# Editing a nanobody against a Pseudomonas DUF7683 protein

The surface this nanobody covers on its target, a DUF7683 domain-containing protein from Pseudomonas, is a patch of strands and loops where acidic side chains lie among phenylalanines. All structures and binding effects described here are computed, not measured.

Target sequence: MRYFLEAFDAETEFLVFEVEVPASFEKELTEIMGWNEEQFGFEGYDLNEQKLSLIERLIGKRLADPRYTFQLTCNL

Starting nanobody: QVQLVESGGGLVQAGGSLRLSCAASERTFSRYAIGWFRQAPGKEREFVAAITRLGKKTDYADSVKGRFTISRDNNKNTISLQMNSLKPEDTAVYYCAAPLYGNGDLANTEYDHWGQGTQVTVSS

Numbering runs sequentially along each chain, not by an antibody scheme. Residues belong to the binder unless marked as the target's.

In the starting design, our first lead, CDR1 covers target Phe42 and Glu43, while CDR2 gathers around target Glu13 and reaches target Asp46.

## Step 1

Q: Is Ile34Met + Thr52Ser + Lys56Arg + Asn108Arg predicted to make a better or a worse binder?

A: A worse binder. In the current lead, CDR2's Thr52 and Lys56 both pack against and hydrogen-bond to target Glu13, while Ile34 and Asn108 make no steady contact. Serine drops a methyl group and arginine adds bulk, possibly loosening that fit, but the variant cannot be placed reliably.

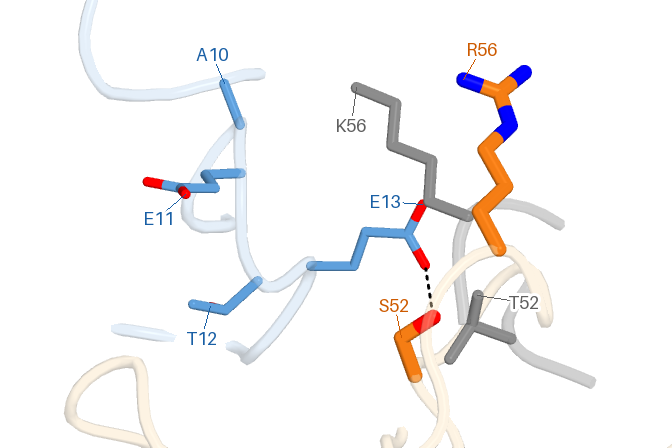
Lys56Arg and Thr52Ser near target Glu11 and Glu13, with old side chains gray, new ones orange and target residues blue. The close-ups each come from a single predicted structure, whose polar contacts are dashed; the description keeps to bonds found in a majority of the models.

## Step 2

Q: Is Thr28Asp harmful or helpful to the modelled complex?

A: Harmful. Thr28 in CDR1 rests against target Phe42. Aspartate's charge may suit that ring less well than threonine's methyl group, though the new contacts are uncertain.

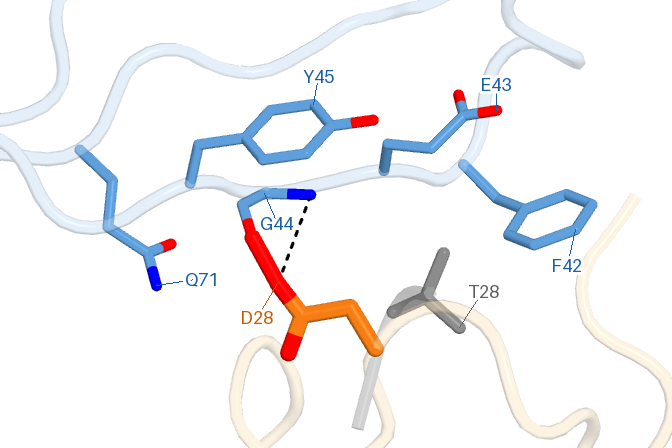
Thr28Asp beside target Phe42, Glu43 and Gly44.

## Step 3

Q: What happens to predicted affinity when Thr28Asn is introduced?

A: It falls sharply, and no dependable pose emerges. Asparagine is neutral, so charge alone cannot explain both losses here. In this setting, threonine's branched shape may matter for packing against target Phe42.

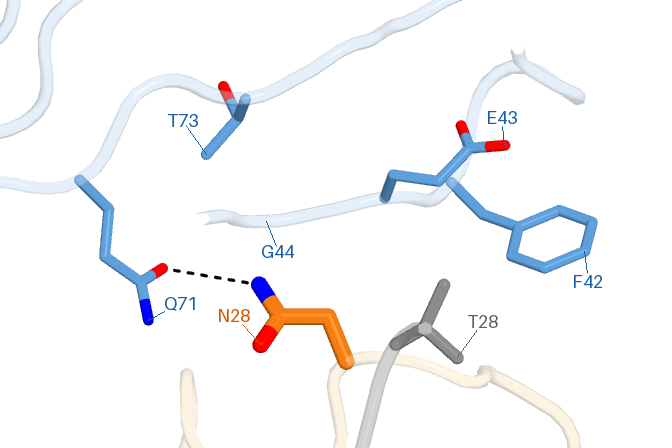
Thr28Asn with target Phe42, Glu43 and Gln71.

## Step 4

Q: If Lys56Met + Pro99Ala + Gly104Ser + His113Asn went into the binder, would the complex be more or less stable?

A: More stable, by prediction, and this becomes the current lead. Met56 keeps the contacts with target Glu13 but loses lysine's hydrogen bond to the backbone of target Ala10. In CDR3, Ala99 and Ser104 only graze the target, and Asn113 gives up histidine's packing against target Phe42.

The whole pose shifts. Ser30 gains a hydrogen bond to target Gln71, Arg31 a salt bridge to target Glu6, and Ala33 packing against target Phe14, while some contacts with target Phe40 and Phe42 disappear. This repositioning may underlie the gain, which no single edit can claim.

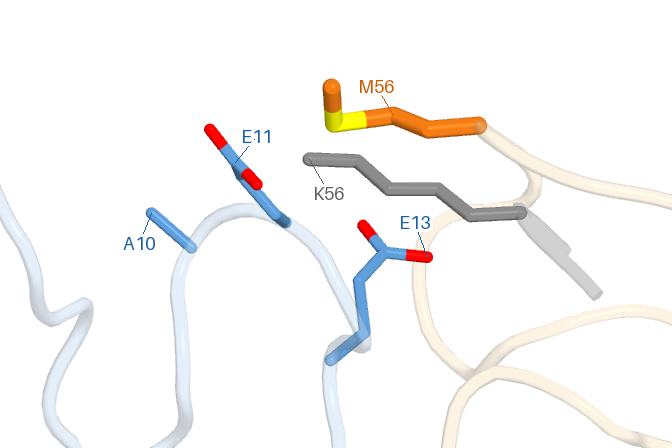
Lys56Met near target Ala10, Glu11 and Glu13.

## Step 5

Q: Does Arg27Pro + Gly55Leu + Tyr101Phe + Thr109Leu represent an improvement in predicted binding?

A: No, a large regression, with no trustworthy pose. Arg27 in CDR1 forms salt bridges with target Glu37 and Glu43, which proline cannot do. Leucine may also crowd CDR2 at Gly55, and the CDR3 edits alter side chains lying against target Leu15 and Phe14.

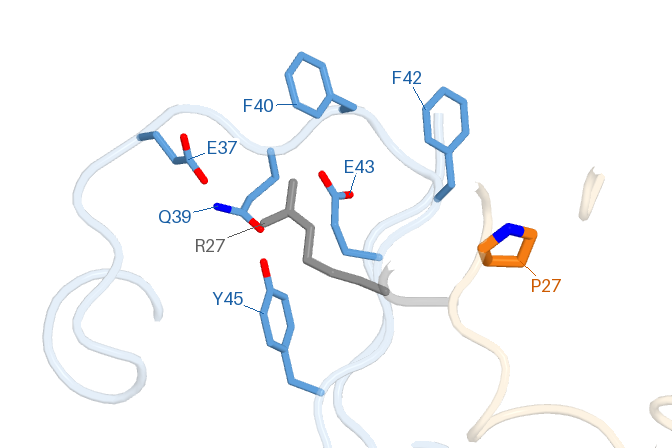
Arg27Pro, laid onto the current lead's pose, near target Glu37, Phe42 and Glu43.

## Step 6

Q: Would you expect Leu54Tyr to make a better or a worse binder?

A: A far worse binder, as computed. Leu54 in CDR2 holds target Glu13 through packing and a backbone hydrogen bond. A bulky, rigid ring may disrupt that arrangement, although the variant's placement is unresolved.

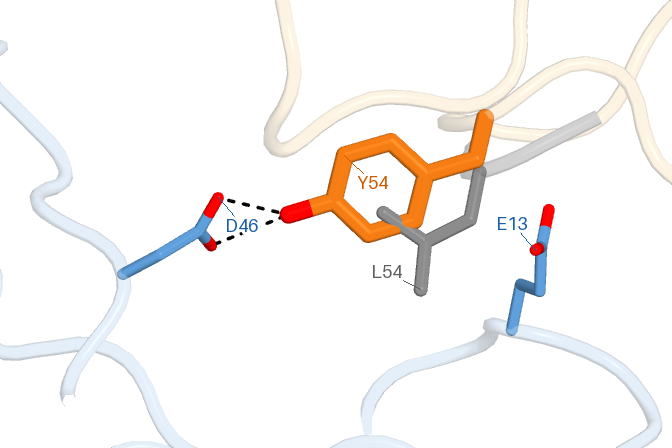
Leu54Tyr with target Glu13 and Asp46.

## Step 7

Q: Is Ala33Ile + Gly55Arg + Leu100Trp + Asn103Ala harmful or helpful to the complex?

A: Very harmful in the prediction, which settles on no clear pose. Ala33 sits against target Phe14, and CDR3's Leu100 meets target Leu15 through both backbone and side chain. Enlarging them may push the surfaces apart, though the edits at the lightly engaged Gly55 and Asn103 could contribute.

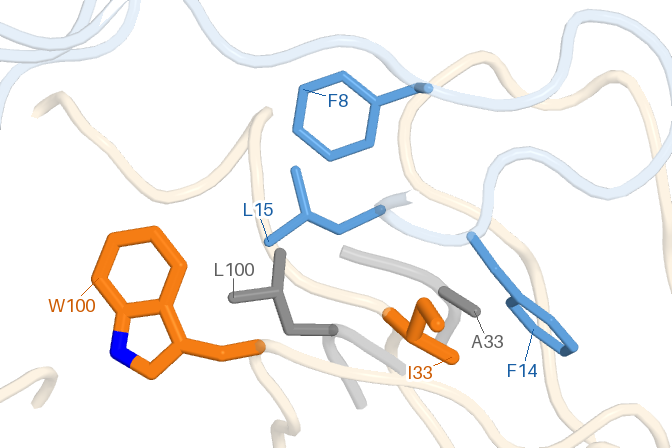
Leu100Trp and Ala33Ile near target Phe8, Phe14 and Leu15.

## Step 8

Q: What happens to affinity when Met56Lys + Tyr101His + Gly102Phe + Asn103Thr is introduced?

A: Predicted affinity falls steeply. In the current lead, Met56 lies against target Glu13 and Tyr101 against target Leu15, while Gly102 and Asn103 skim target Phe14. Replacing a flexible glycine with a large ring could distort CDR3, but without a reliable structure the cause stays open.

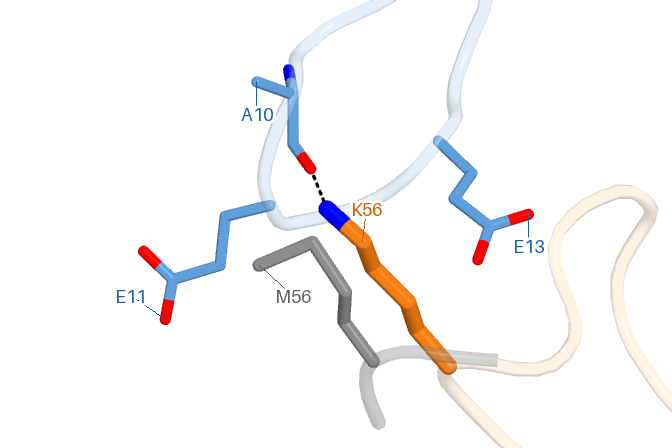
Met56Lys beside target Ala10, Glu11 and Glu13.

## Step 9

Q: If Arg53Lys went into the binder, would the modelled complex be more or less stable?

A: Less stable. At this CDR2 position, lysine preserves the salt bridge to target Asp46 and the packing against target Phe8, but loses the hydrogen bond to target Thr69. It adds contacts with target Glu13, and Arg31 gains others, evidently without compensating. Arginine's broad guanidinium group may be better at serving several partners at once.

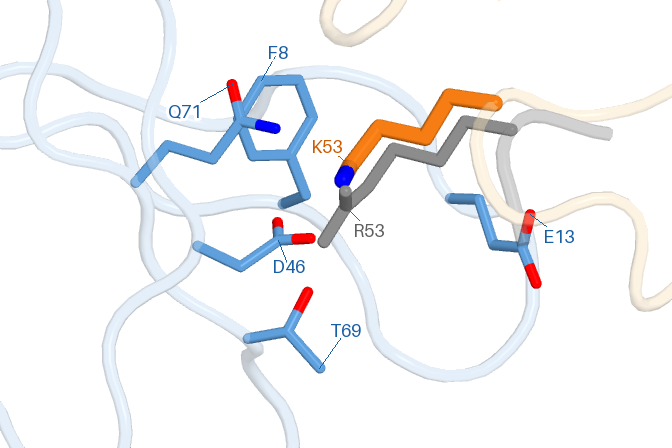
Arg53Lys among target Phe8, Asp46 and Thr69.

## Step 10

Q: Does Leu54Ile + Leu100Phe + Tyr101Phe improve binding?

A: No, it is a large predicted regression, and the pose becomes uncertain. The edits look conservative, yet Leu54 fits against target Glu13, and Leu100 and Tyr101 against target Leu15. Hydrophobicity alone seems insufficient, and side-chain shape or tyrosine's hydroxyl may count too.

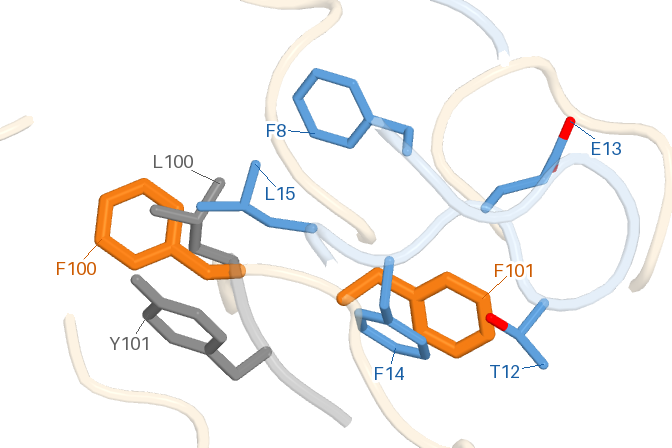
Tyr101Phe and Leu100Phe, overlaid on the current lead's pose, near target Phe14 and Leu15.

## Step 11

Q: Does Thr28Asp + Ser30Ala + Asn103Gln + Leu106Gly give a better or a worse binder?

A: A worse one, by prediction. Asp28 trades packing against target Phe42 and Glu43 for contact with target Gly44 and a hydrogen bond to target Gln71. Ala30 loses serine's bond to that glutamine. Gly106 removes CDR3 packing against target Phe14, which Gln103 only brushes. These losses plausibly outweigh the new contacts.

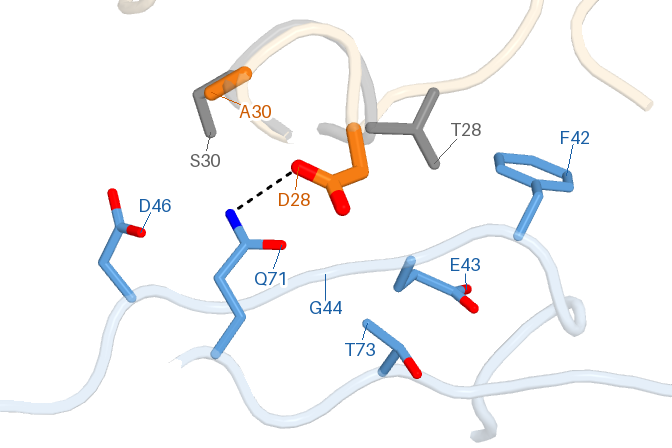
Thr28Asp and Ser30Ala with target Phe42, Gly44 and Gln71.

## Step 12

Q: Is Tyr101Phe + Gly102Trp + Asn103Val harmful or helpful to the predicted complex?

A: Very harmful, leaving no credible pose. The ring against target Leu15 loses its hydroxyl, and the glycine beside target Phe14 becomes bulky. Every variant that changes Tyr101 has fared badly, but always alongside other edits, so its importance is only suggested.

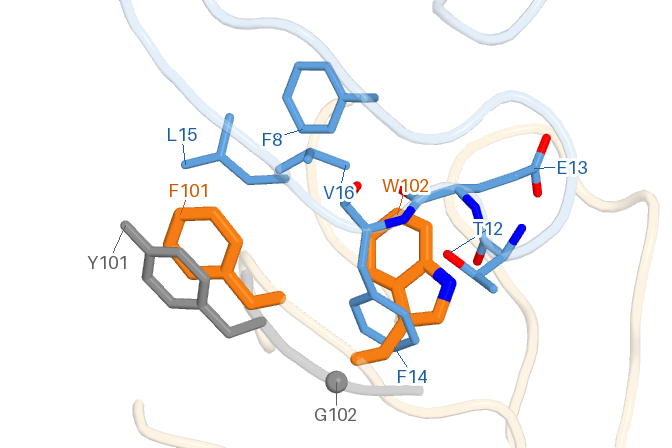
Gly102Trp and Tyr101Phe, placed on the current lead's pose, near target Phe14 and Leu15.

## Step 13

Q: What happens to affinity when Met56Lys is introduced alone?

A: Computed affinity rises, and this becomes the current lead. Lys56 keeps the contacts with target Glu13 and adds packing and a salt bridge with target Glu11. The Gly55 backbone also gains a hydrogen bond to target Glu13. Lysine appears well matched to this acidic loop, which suggests that the accompanying edits drive both the gain in step 4 and the loss in step 8.

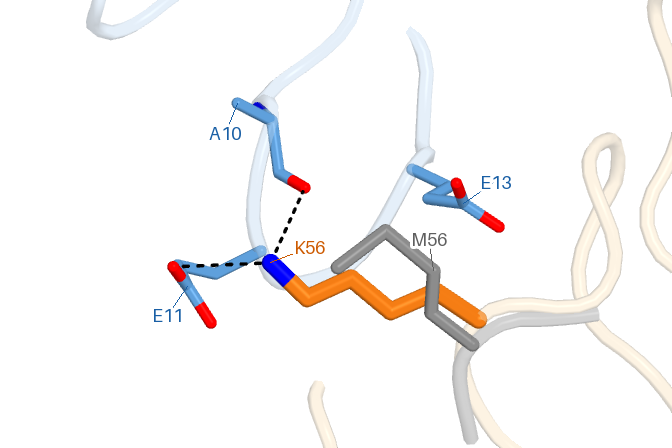
Met56Lys near target Ala10, Glu11 and Glu13.

## Step 14

Q: With Glu26Asp in the binder, would the complex be more or less stable?

A: Less stable, as modelled. Glu26 in CDR1 leans on target Phe42, which the shorter aspartate hardly reaches. Keeping a charge near the ring while giving up the packing may be a poor trade.

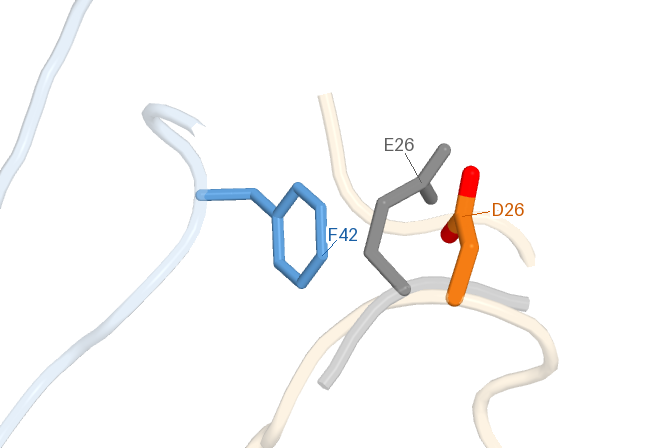
Glu26Asp beside target Phe42.

## Step 15

Q: Does Glu26Gly + Thr28Asp + Lys57Arg represent an improvement in binding?

A: Yes, a predicted improvement, and all three edits enter the current lead. Asp28 makes a backbone-to-backbone hydrogen bond with target Phe42 and extends its packing from target Glu43 to target Gly44. Arg27 gains a hydrogen bond to target Asn75. Gly26 scarcely meets target Phe42, and CDR2's Arg57 just reaches target Glu11 and Thr12.

Glycine also gives up the packing lost in step 14, but it is uncharged and flexible, perhaps letting CDR1 settle around Asp28. Since Thr28Asp loses in step 2 and is part of a loss in step 11, context seems to matter, and no edit can be credited alone.

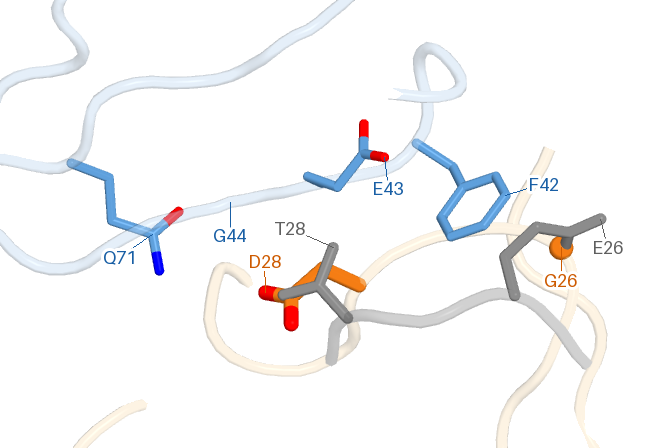
Thr28Asp and Glu26Gly with target Phe42, Glu43 and Gly44.

## Step 16

Q: Can you judge whether Gly26Leu + Arg53Gly + Leu100Thr makes a better or a worse binder?

A: A far worse binder is predicted, with no settled pose. Glycine removes the side chain that engages target Phe8, Asp46 and Thr69. Thr100 offers target Leu15 less hydrophobic surface, and Leu26 may restrict CDR1. Any of these could contribute.

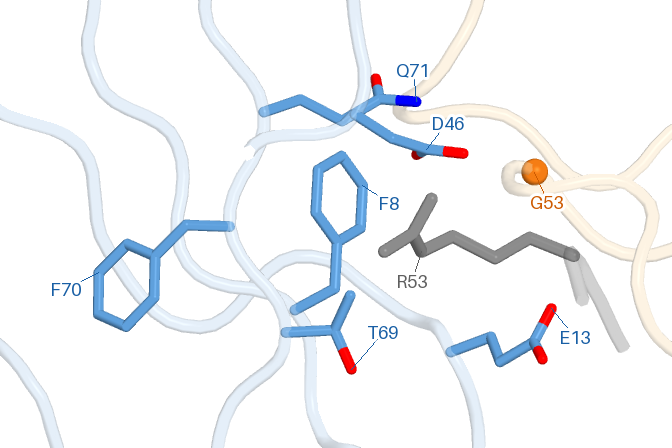
Arg53Gly near target Phe8, Asp46 and Thr69.

## Step 17

Q: Is Asp28Tyr + Arg53Phe + Lys56Arg harmful or helpful to the complex?

A: Very harmful, as computed, and the new contacts cannot be established. Phe53 cannot form a salt bridge with target Asp46, and Tyr28 may crowd target Glu43 and Gly44. Arg56 keeps the positive charge but may fit target Glu11 differently.

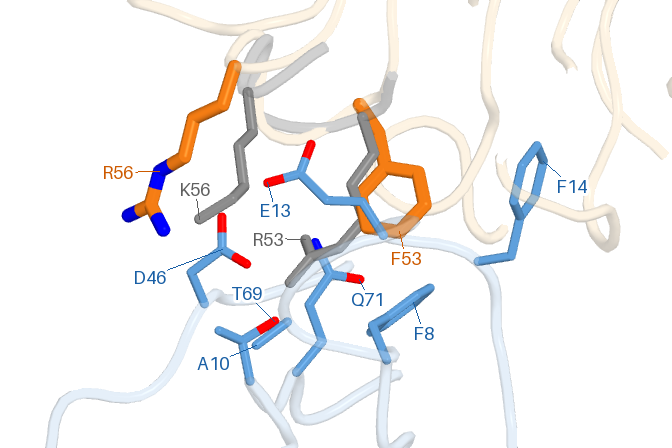
Arg53Phe and Lys56Arg, laid onto the current lead's pose, near target Phe8, Glu13 and Asp46.

## What this target wants

The best design comes from step 15 and is predicted to bind far better than the start. It carries Glu26Gly + Thr28Asp + Lys57Arg + Pro99Ala + Gly104Ser + His113Asn, and its interface is modelled with confidence.

Final nanobody: QVQLVESGGGLVQAGGSLRLSCAASGRDFSRYAIGWFRQAPGKEREFVAAITRLGKRTDYADSVKGRFTISRDNNKNTISLQMNSLKPEDTAVYYCAAALYGNSDLANTEYDNWGQGTQVTVSS

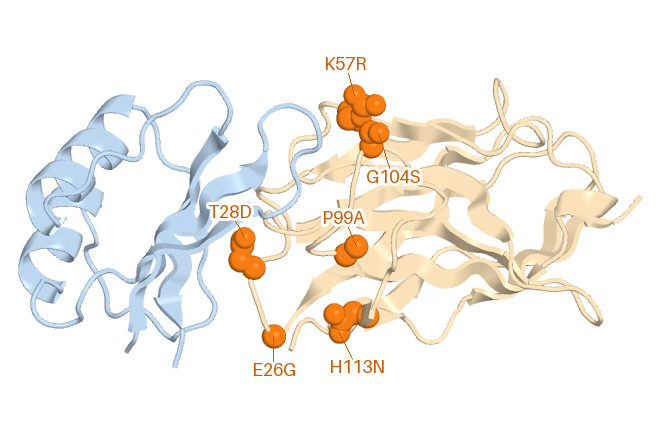
The final complex, with the target pale blue, the binder pale orange and side chains that differ from the start as orange spheres.

The predictions favor particular positive side chains opposite the target's acids: Arg53 at target Asp46, Lys56 at target Glu11, and Arg31 at target Glu6 and Glu18. Hydrogen bonds reinforce these, with Thr52 and the backbone of residues 54 to 56 surrounding target Glu13, and Arg27, Asp28 and Ser30 anchoring CDR1. Target Phe14 and Leu15 are covered by the small Ala33 and the nonpolar surfaces of Leu100, Tyr101, Leu106 and Thr109.

The predictions disfavor replacing Arg53, even with lysine, and placing tyrosine at 54 or aspartate at 26. Added bulk at 33, 55, 100 or 102 and changes to Tyr101 also look risky, though that evidence comes only from combined edits. Aspartate at 28 is favored only in the design that also carries Gly26 and Arg57.